Designing a minibinder against a PTS sugar transporter

The target was a PTS sugar transporter from Actinomycetaceae.

Target sequence: MKVTIAEKLVEGLGGAQNIEDLESCIVRIRAIVSEPALVSEAIIRETSPIGVVSSGRYVQIIVGPSSDGLVAEMNEAIKATAIC

Starting binder: GEGETISSKYFIAAFLHFFRKNAKPGQTKREMGKIFIKYLMKKAKNERERRDIRTNKIKLFAFIKAMNQ

Folding the sequences together gives this model.
């Protein structure tokens, strides 16, 4: 029914095709994107993260100690897009 | 360099968010700080992350002590 936080984050990073690398790191999610112009901080901020830091192709989203679980869910959302 | 080290301001902010969401009435920031660190250490993937957590643990508890003064 509702888009999950993980799905919203993937969307905010410009969609599955825009995400080159995705890693959890303690309290943050580290992403490398192909095209920075496709990143929407507005969409990312709809998930109410503690912070968002972007520089070039590098995007960091501070989410707290559940970052590993959230990255796992994001990876599942990315796989689901590829199947379709 | 080692651009994977989180700044202490974001680590402390993540703790304060954790505290607001999880602390029961009567649980102190010091008590919850210990729980937060233990939880992160349990989830750490490698020694680099463990070292990063230990470094930020020092800064976190210094912050908590300063708040009590």
């Amino acid at each position: 029914m509702k888009v999950t936080i993980a799905e919203k984050l993937v969307e905010g990073l410009g969609g599955a095709q825009n995400i080159e690398d995705l890693e959890s790191c303690i309290v943050r999610i580290r992403a490398i994107v192909s095209e920075p112009a496709l990143v929407s901080e507005a969409i990312i901020r709809e998930t109410s993260p503690i912070g968002v830091v972007s520089s070039g192709r590098y995007v960091q989203i501070i989410v707290g100690p559940s970052s590993d679980g959230l990255v796992a869910e994001m990876n599942e959302a990315i796989k689901a897009t590829a199947i379709c | 360099g080692e651009g994977e080290t989180i700044s202490s301001k974001y680590f402390i902010a993540a703790f304060l968010h954790f505290f607001r969401k999880n602390a029961k009435p009567g649980q102190t920031k010091r008590e919850m700080g210990k729980i937060f660190i233990k939880y992160l250490m349990k989830k750490a993937k490698n020694e680099r992350e463990r070292r990063d957590i230990r470094t930020n643990k020092i800064k976190l508890f210094a912050f908590i002590k300063a708040m009590n003064q």

Every structure and every effect on binding described here was predicted by computation, and none was measured in an experiment.

The first mutant was T5P, at a binder loop position where threonine only grazed the target's R28. The mutation was predicted to strengthen binding, and this mutant became the parent, the design on which further mutations were made. Proline touched R28 just as lightly, but the binder's neighboring I6 gained a contact with target V27. Proline restricts the backbone, so it may have helped hold I6 in place.

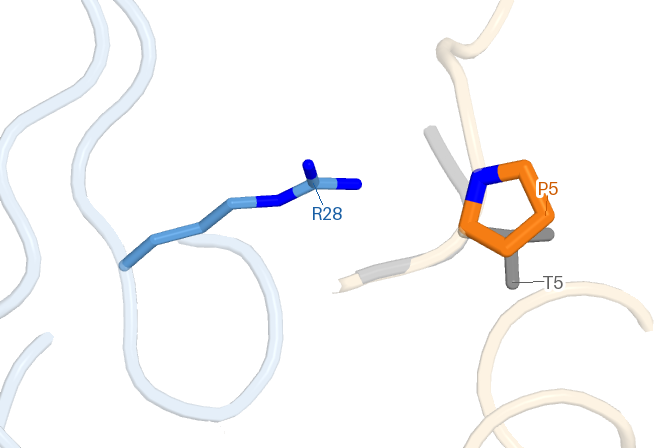
T5P beside target R28, with the old side chain in gray, the new one in orange and the target's residues in blue. Each close-up shows one of several predicted models, with close polar atoms joined by dashes; a bond that most other predictions lack is treated as absent in the text.

Next came I6W, replacing the loop isoleucine that lay against the target's I26, V27 and R28. The calculation strongly disfavored it. The mutant could not be placed reliably on the target, so any reason is a guess, but tryptophan may have been too bulky for the space.

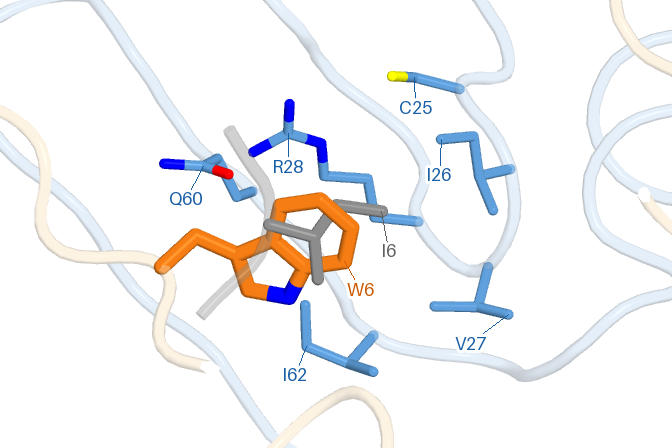
I6W laid onto the parent's pose, with target residues including I26, V27 and R28.

E49K reversed a charge in the binder's third helix, where glutamate rested against target I26. The modelled interaction got much weaker, and no dependable pose emerged. The binder was already rich in lysine and arginine, and another positive charge may have unsettled this region.

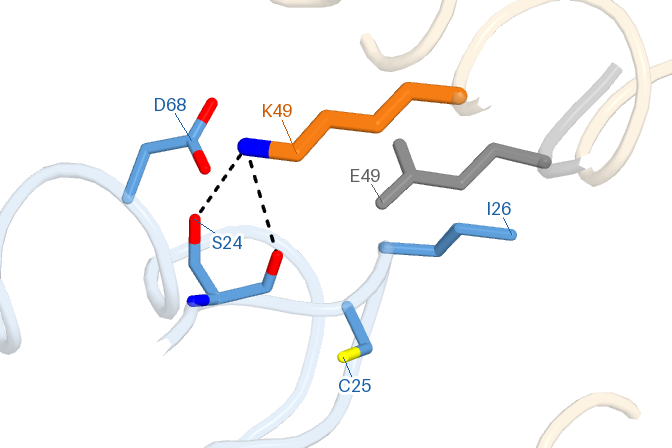
E49K near target S24, C25, I26 and D68.

G3W and K45Q changed two binder loop positions together. G3 had brushed target R30, while K45 had donated a hydrogen bond to the backbone of target S24. The pair was computed to be unfavorable. W3 spread across the target's R30, I32, Y58 and Q60, but Q45 held no lasting contact. Losing the hydrogen bond may have outweighed the new packing, although the two effects were not separated.

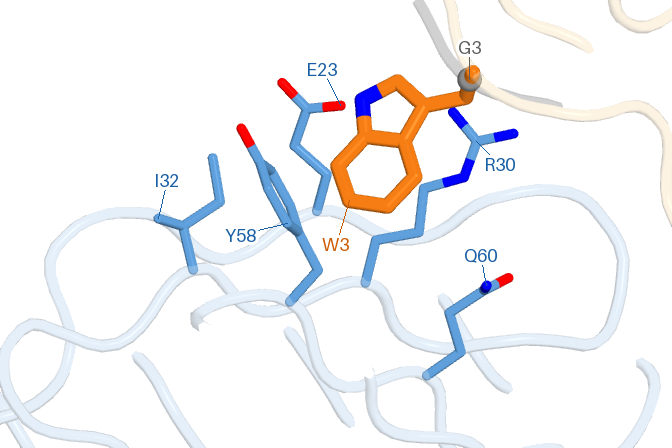
G3W with target E23, R30, I32, Y58 and Q60.

At the binder's N-terminus, G1P replaced a glycine whose backbone formed a hydrogen bond with target R30. This was predicted to be beneficial and was carried forward. P1 made only glancing contact with R30 in this model, while binder F36 gained a contact with target V27. A stiffer terminus may have helped seat the binder, though the local contacts did not explain the gain.

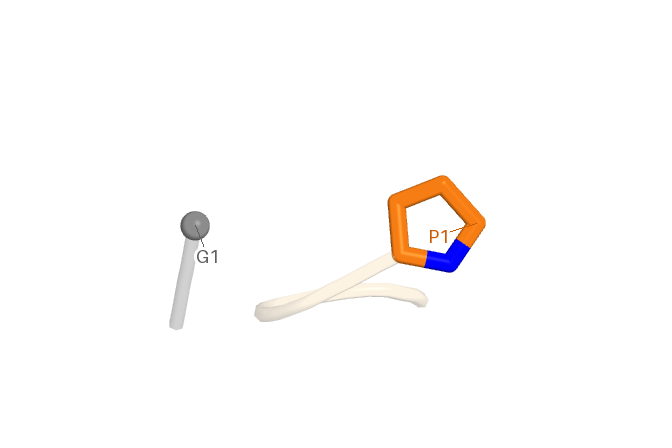
G1P, with the previous binder laid onto the new pose.

K45N shortened the binder lysine that reached the backbone of target S24 and removed its charge. Binding was predicted to weaken sharply. N45 had no stable partner on the target, and contacts disappeared elsewhere: binder Y10 with target G51, binder F36 with target V27, and binder E49 with target C25. Since glutamine had also failed to keep the hydrogen bond, lysine's reach and charge probably helped anchor this loop.

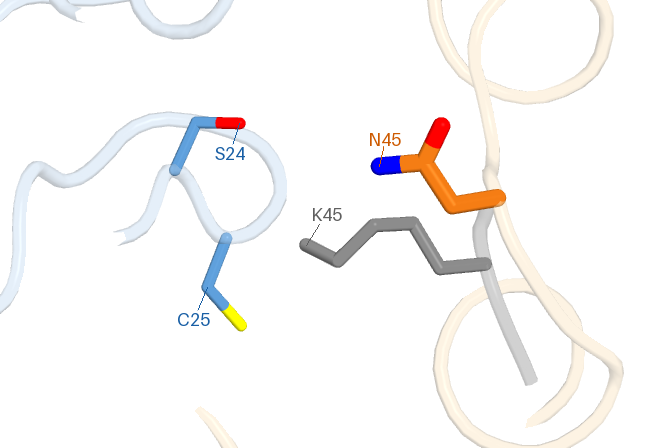
K45N beside target S24 and C25.

Another double mutant combined F36W with K45Q. In the parent, F36 in the second helix lay against target V27 and P65, and K45 bonded to target S24. The combination was computed to be highly unfavorable and gave no trustworthy complex. Loss of the lysine was a plausible cause, but the larger ring could also have contributed.

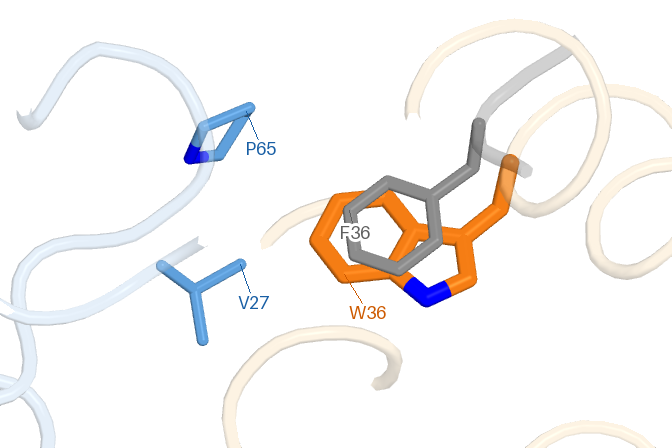
F36W, from the double mutant, with target V27 and P65.

E4K altered a binder loop residue that hydrogen-bonded to target R28 through its backbone. The mutation was predicted to be strongly deleterious. That bond survived, so the contacts alone offered no explanation. Electrostatics might: the target presented R28 and R30 to this loop, and arginines should suit a nearby glutamate better than a lysine.

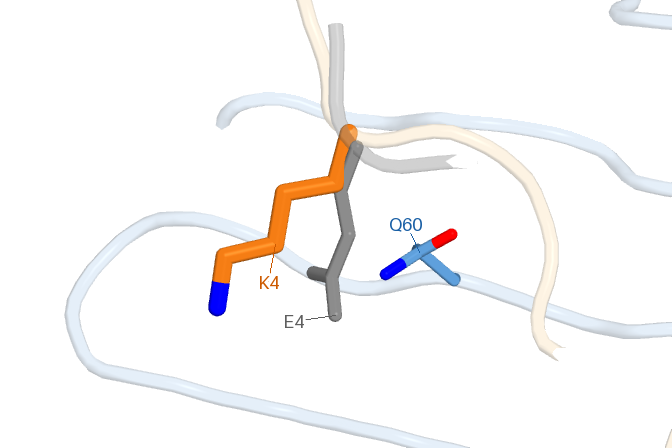
E4K with target Q60.

I6Q put a polar side chain where the binder's isoleucine met target I26, V27 and R28. The modelled interaction became far weaker, with no reliable placement of the binder. Taken with I6W, this suggested that the site needed a side chain that was both hydrophobic and compact.

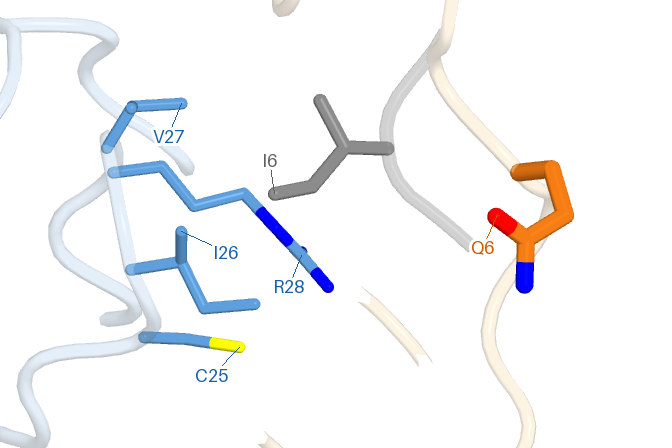
I6Q beside target C25, I26, V27 and R28.

In the binder's second helix, Y39W enlarged an aromatic residue that leaned on target P65. The calculation disfavored the change. Tryptophan still reached P65, but binder E49 lost its contact with target C25. The bigger ring may have shifted the binder without finding any new partner.

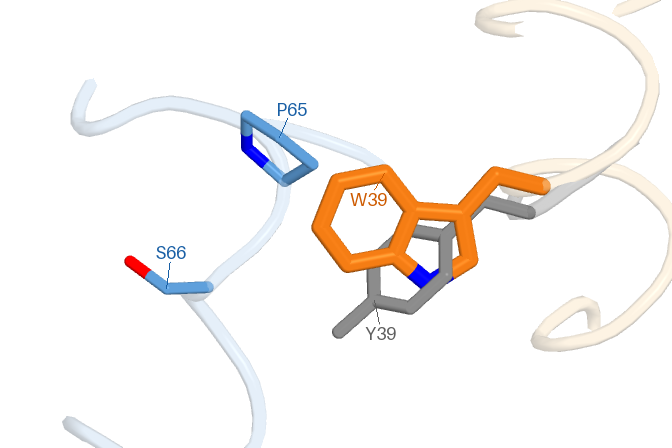
Y39W next to target P65 and S66.

F36W was then made alone, at the binder phenylalanine touching target V27 and P65. It was predicted to weaken binding greatly, even with K45 intact. W36 kept both partners, binder K45 gained a hydrogen bond to target S24, and binder R48 formed a salt bridge with target E23. However, binder I6 came away from target I26, and binder L40 from target V27 and P65. The extra bulk seemed to pry apart hydrophobic packing that the new polar contacts could not replace.

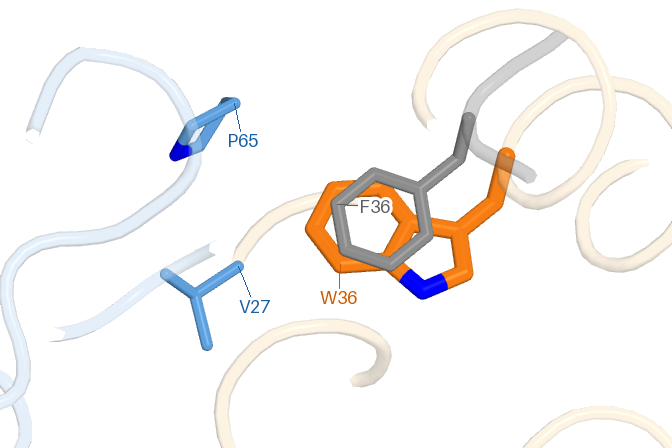
The single mutation F36W with target V27 and P65.

F11L trimmed a residue in the binder's first helix that only skimmed target I26. The result was computed to be very unfavorable, and the binding pose was left uncertain. So light a contact hardly accounted for this; the phenylalanine may instead have supported the binder's own fold.

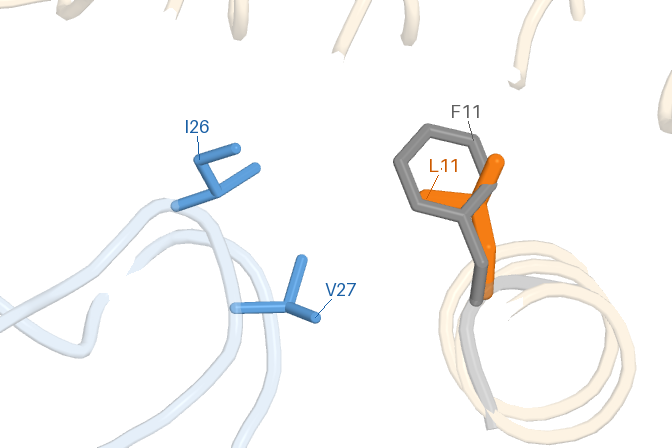
F11L near target I26 and V27.

G33A added a methyl group in the binder's second helix, at a position with no persistent target contact. It was predicted to be neutral, and the parent kept its glycine. Alanine did not engage the target either, and its usual advantage in helices brought no evident benefit.

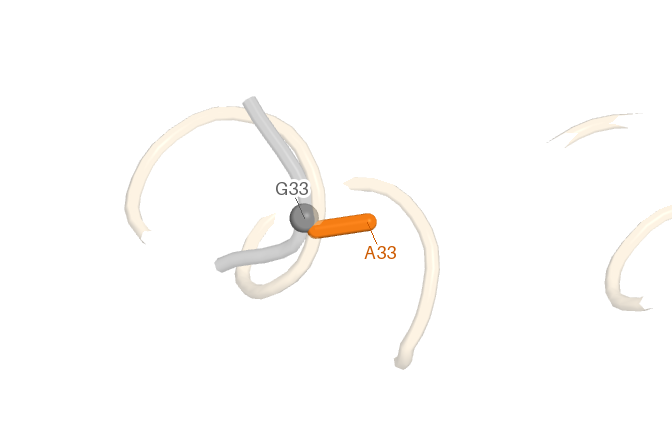
G33A in the binder.

Back in the binder's N-terminal loop, E2P replaced a glutamate that had no regular partner on the target. The modelled interaction got stronger, making this the new parent. P2 settled against target Y58. Proline rings pair well with aromatic side chains, and further stiffening of the loop may also have helped.

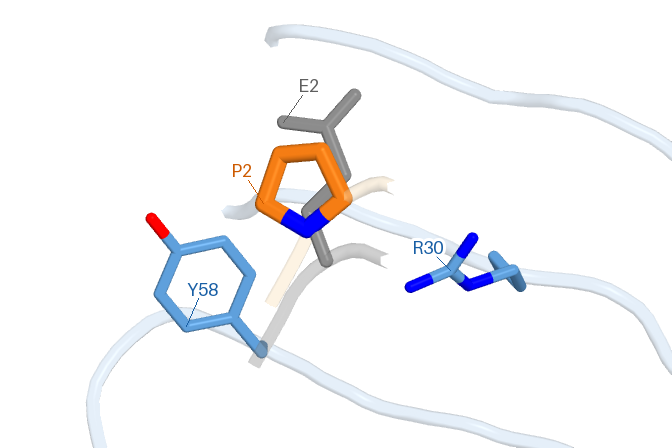
E2P with target R30 and Y58.

Y10F and Y39I replaced two binder tyrosines at once. Y10, in the first helix, had covered the target's strand residues G51, V53 and I62, while Y39 had rested on target P65. The calculation favored the pair, and both mutations were kept. F10 held the same partners, whereas I39 only just reached P65. Dropping a hydroxyl may have suited the nonpolar strand surface, or a smaller residue at position 39 may have eased the fit, but neither mutation could be credited alone.

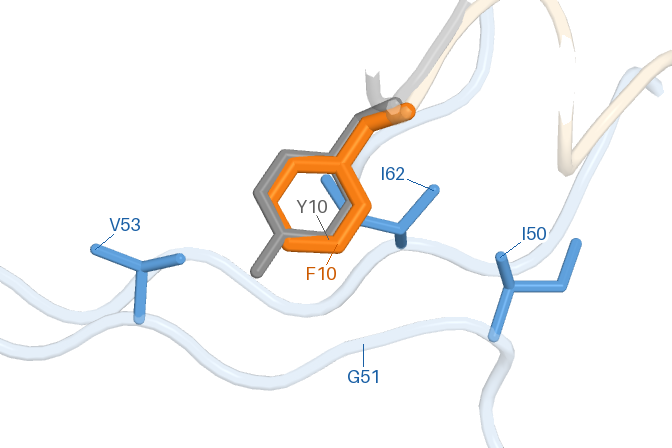
Y10F with target I50, G51, V53 and I62.

P1D was paired with A14F. In the current parent, the backbone of P1 hydrogen-bonded to target R30, and A14 in the first helix sat against target V27. Together the mutations were predicted to be severely deleterious, and no convincing pose was found. Phenylalanine may have overfilled a space sized for alanine, though losing the terminal proline could also have mattered.

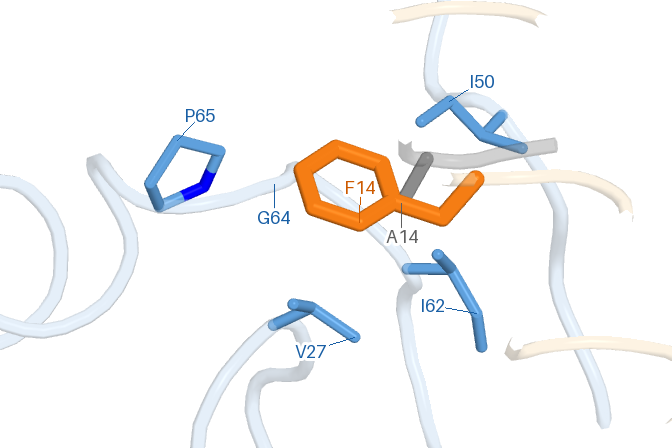
A14F, made alongside P1D, with target V27, I50, I62, G64 and P65.

I39F returned an aromatic ring to the binder position where isoleucine lightly touched target P65. Binding was predicted to weaken. F39 made fuller contact with P65, but binder F36 lost its contact with target V27. As with tryptophan, a large ring here appeared to cost packing elsewhere.

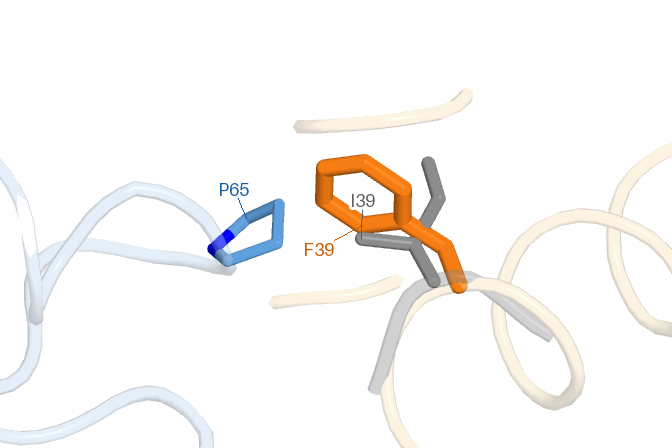
I39F beside target P65.

P5K and A14F changed the binder proline that grazed target R28 and the alanine that met target V27. This mutant was heavily disfavored by the calculation, and its position on the target could not be settled. Both mutants containing A14F fared alike, which pointed to crowding at position 14. Each also removed a previously favored proline, however, so the blame remained uncertain.

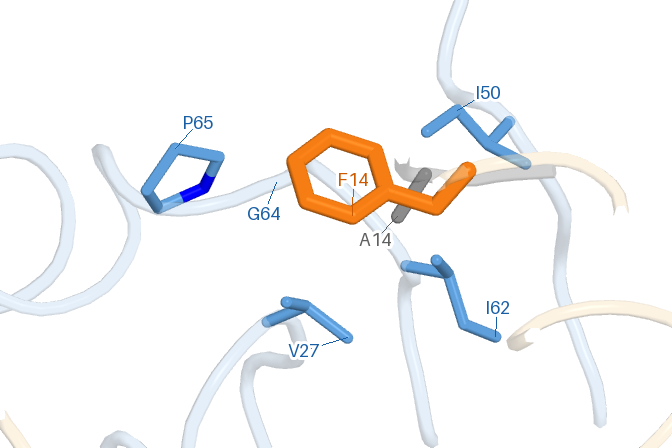
A14F, made alongside P5K, with target V27, I50, I62, G64 and P65.

The best design of the series carried G1P, E2P, T5P, Y10F and Y39I. It was predicted to bind far better than the starting binder, and its interface was modelled with confidence.

Final binder: PPGEPISSKFFIAAFLHFFRKNAKPGQTKREMGKIFIKILMKKAKNERERRDIRTNKIKLFAFIKAMNQ

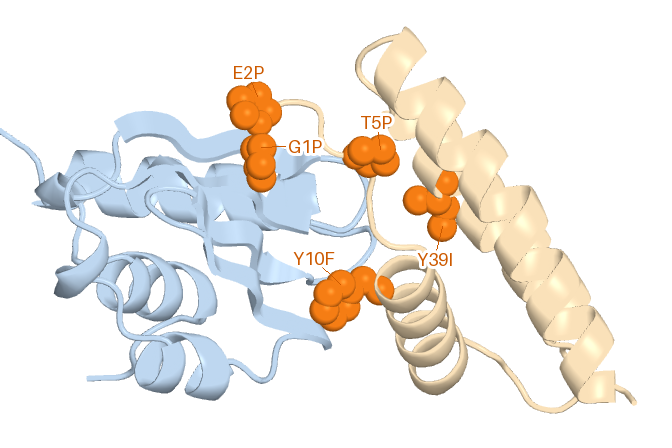
The final complex, with the target in pale blue, the binder in pale orange and the side chains that differ from the start as orange spheres.

Overall, the predictions favored a closely fitted hydrophobic surface around the target's loop residues I26, V27 and P65. The binder supplied it through I6, A14, F18, F36, L40 and I53, with E49 and D52 also resting on target I26. Isoleucine was preferred at binder position 6, phenylalanine at 36 and at the more peripheral 11, and probably a small residue at 14. At position 39, isoleucine was preferred to phenylalanine despite touching the target less. On the target's strands, the aromatic ring of binder F10 covered G51, V53 and I62, and binder H17 met target I50.

Around that core, the favored design had a proline-rich N-terminal loop, with P2 against target Y58 and backbone hydrogen bonds from P1 and E4 to target R30 and R28, respectively. Binder K45 reached the backbone of target S24, and K43, which was never varied, bonded to the backbone of target P65 and formed a salt bridge with target D68. The predictions argued against swapping glutamate for lysine at binder position 4 or 49, shortening K45, making position 6 polar, or putting tryptophan at 6, 36 or 39. Larger side chains that added contacts were no advantage when existing ones were lost.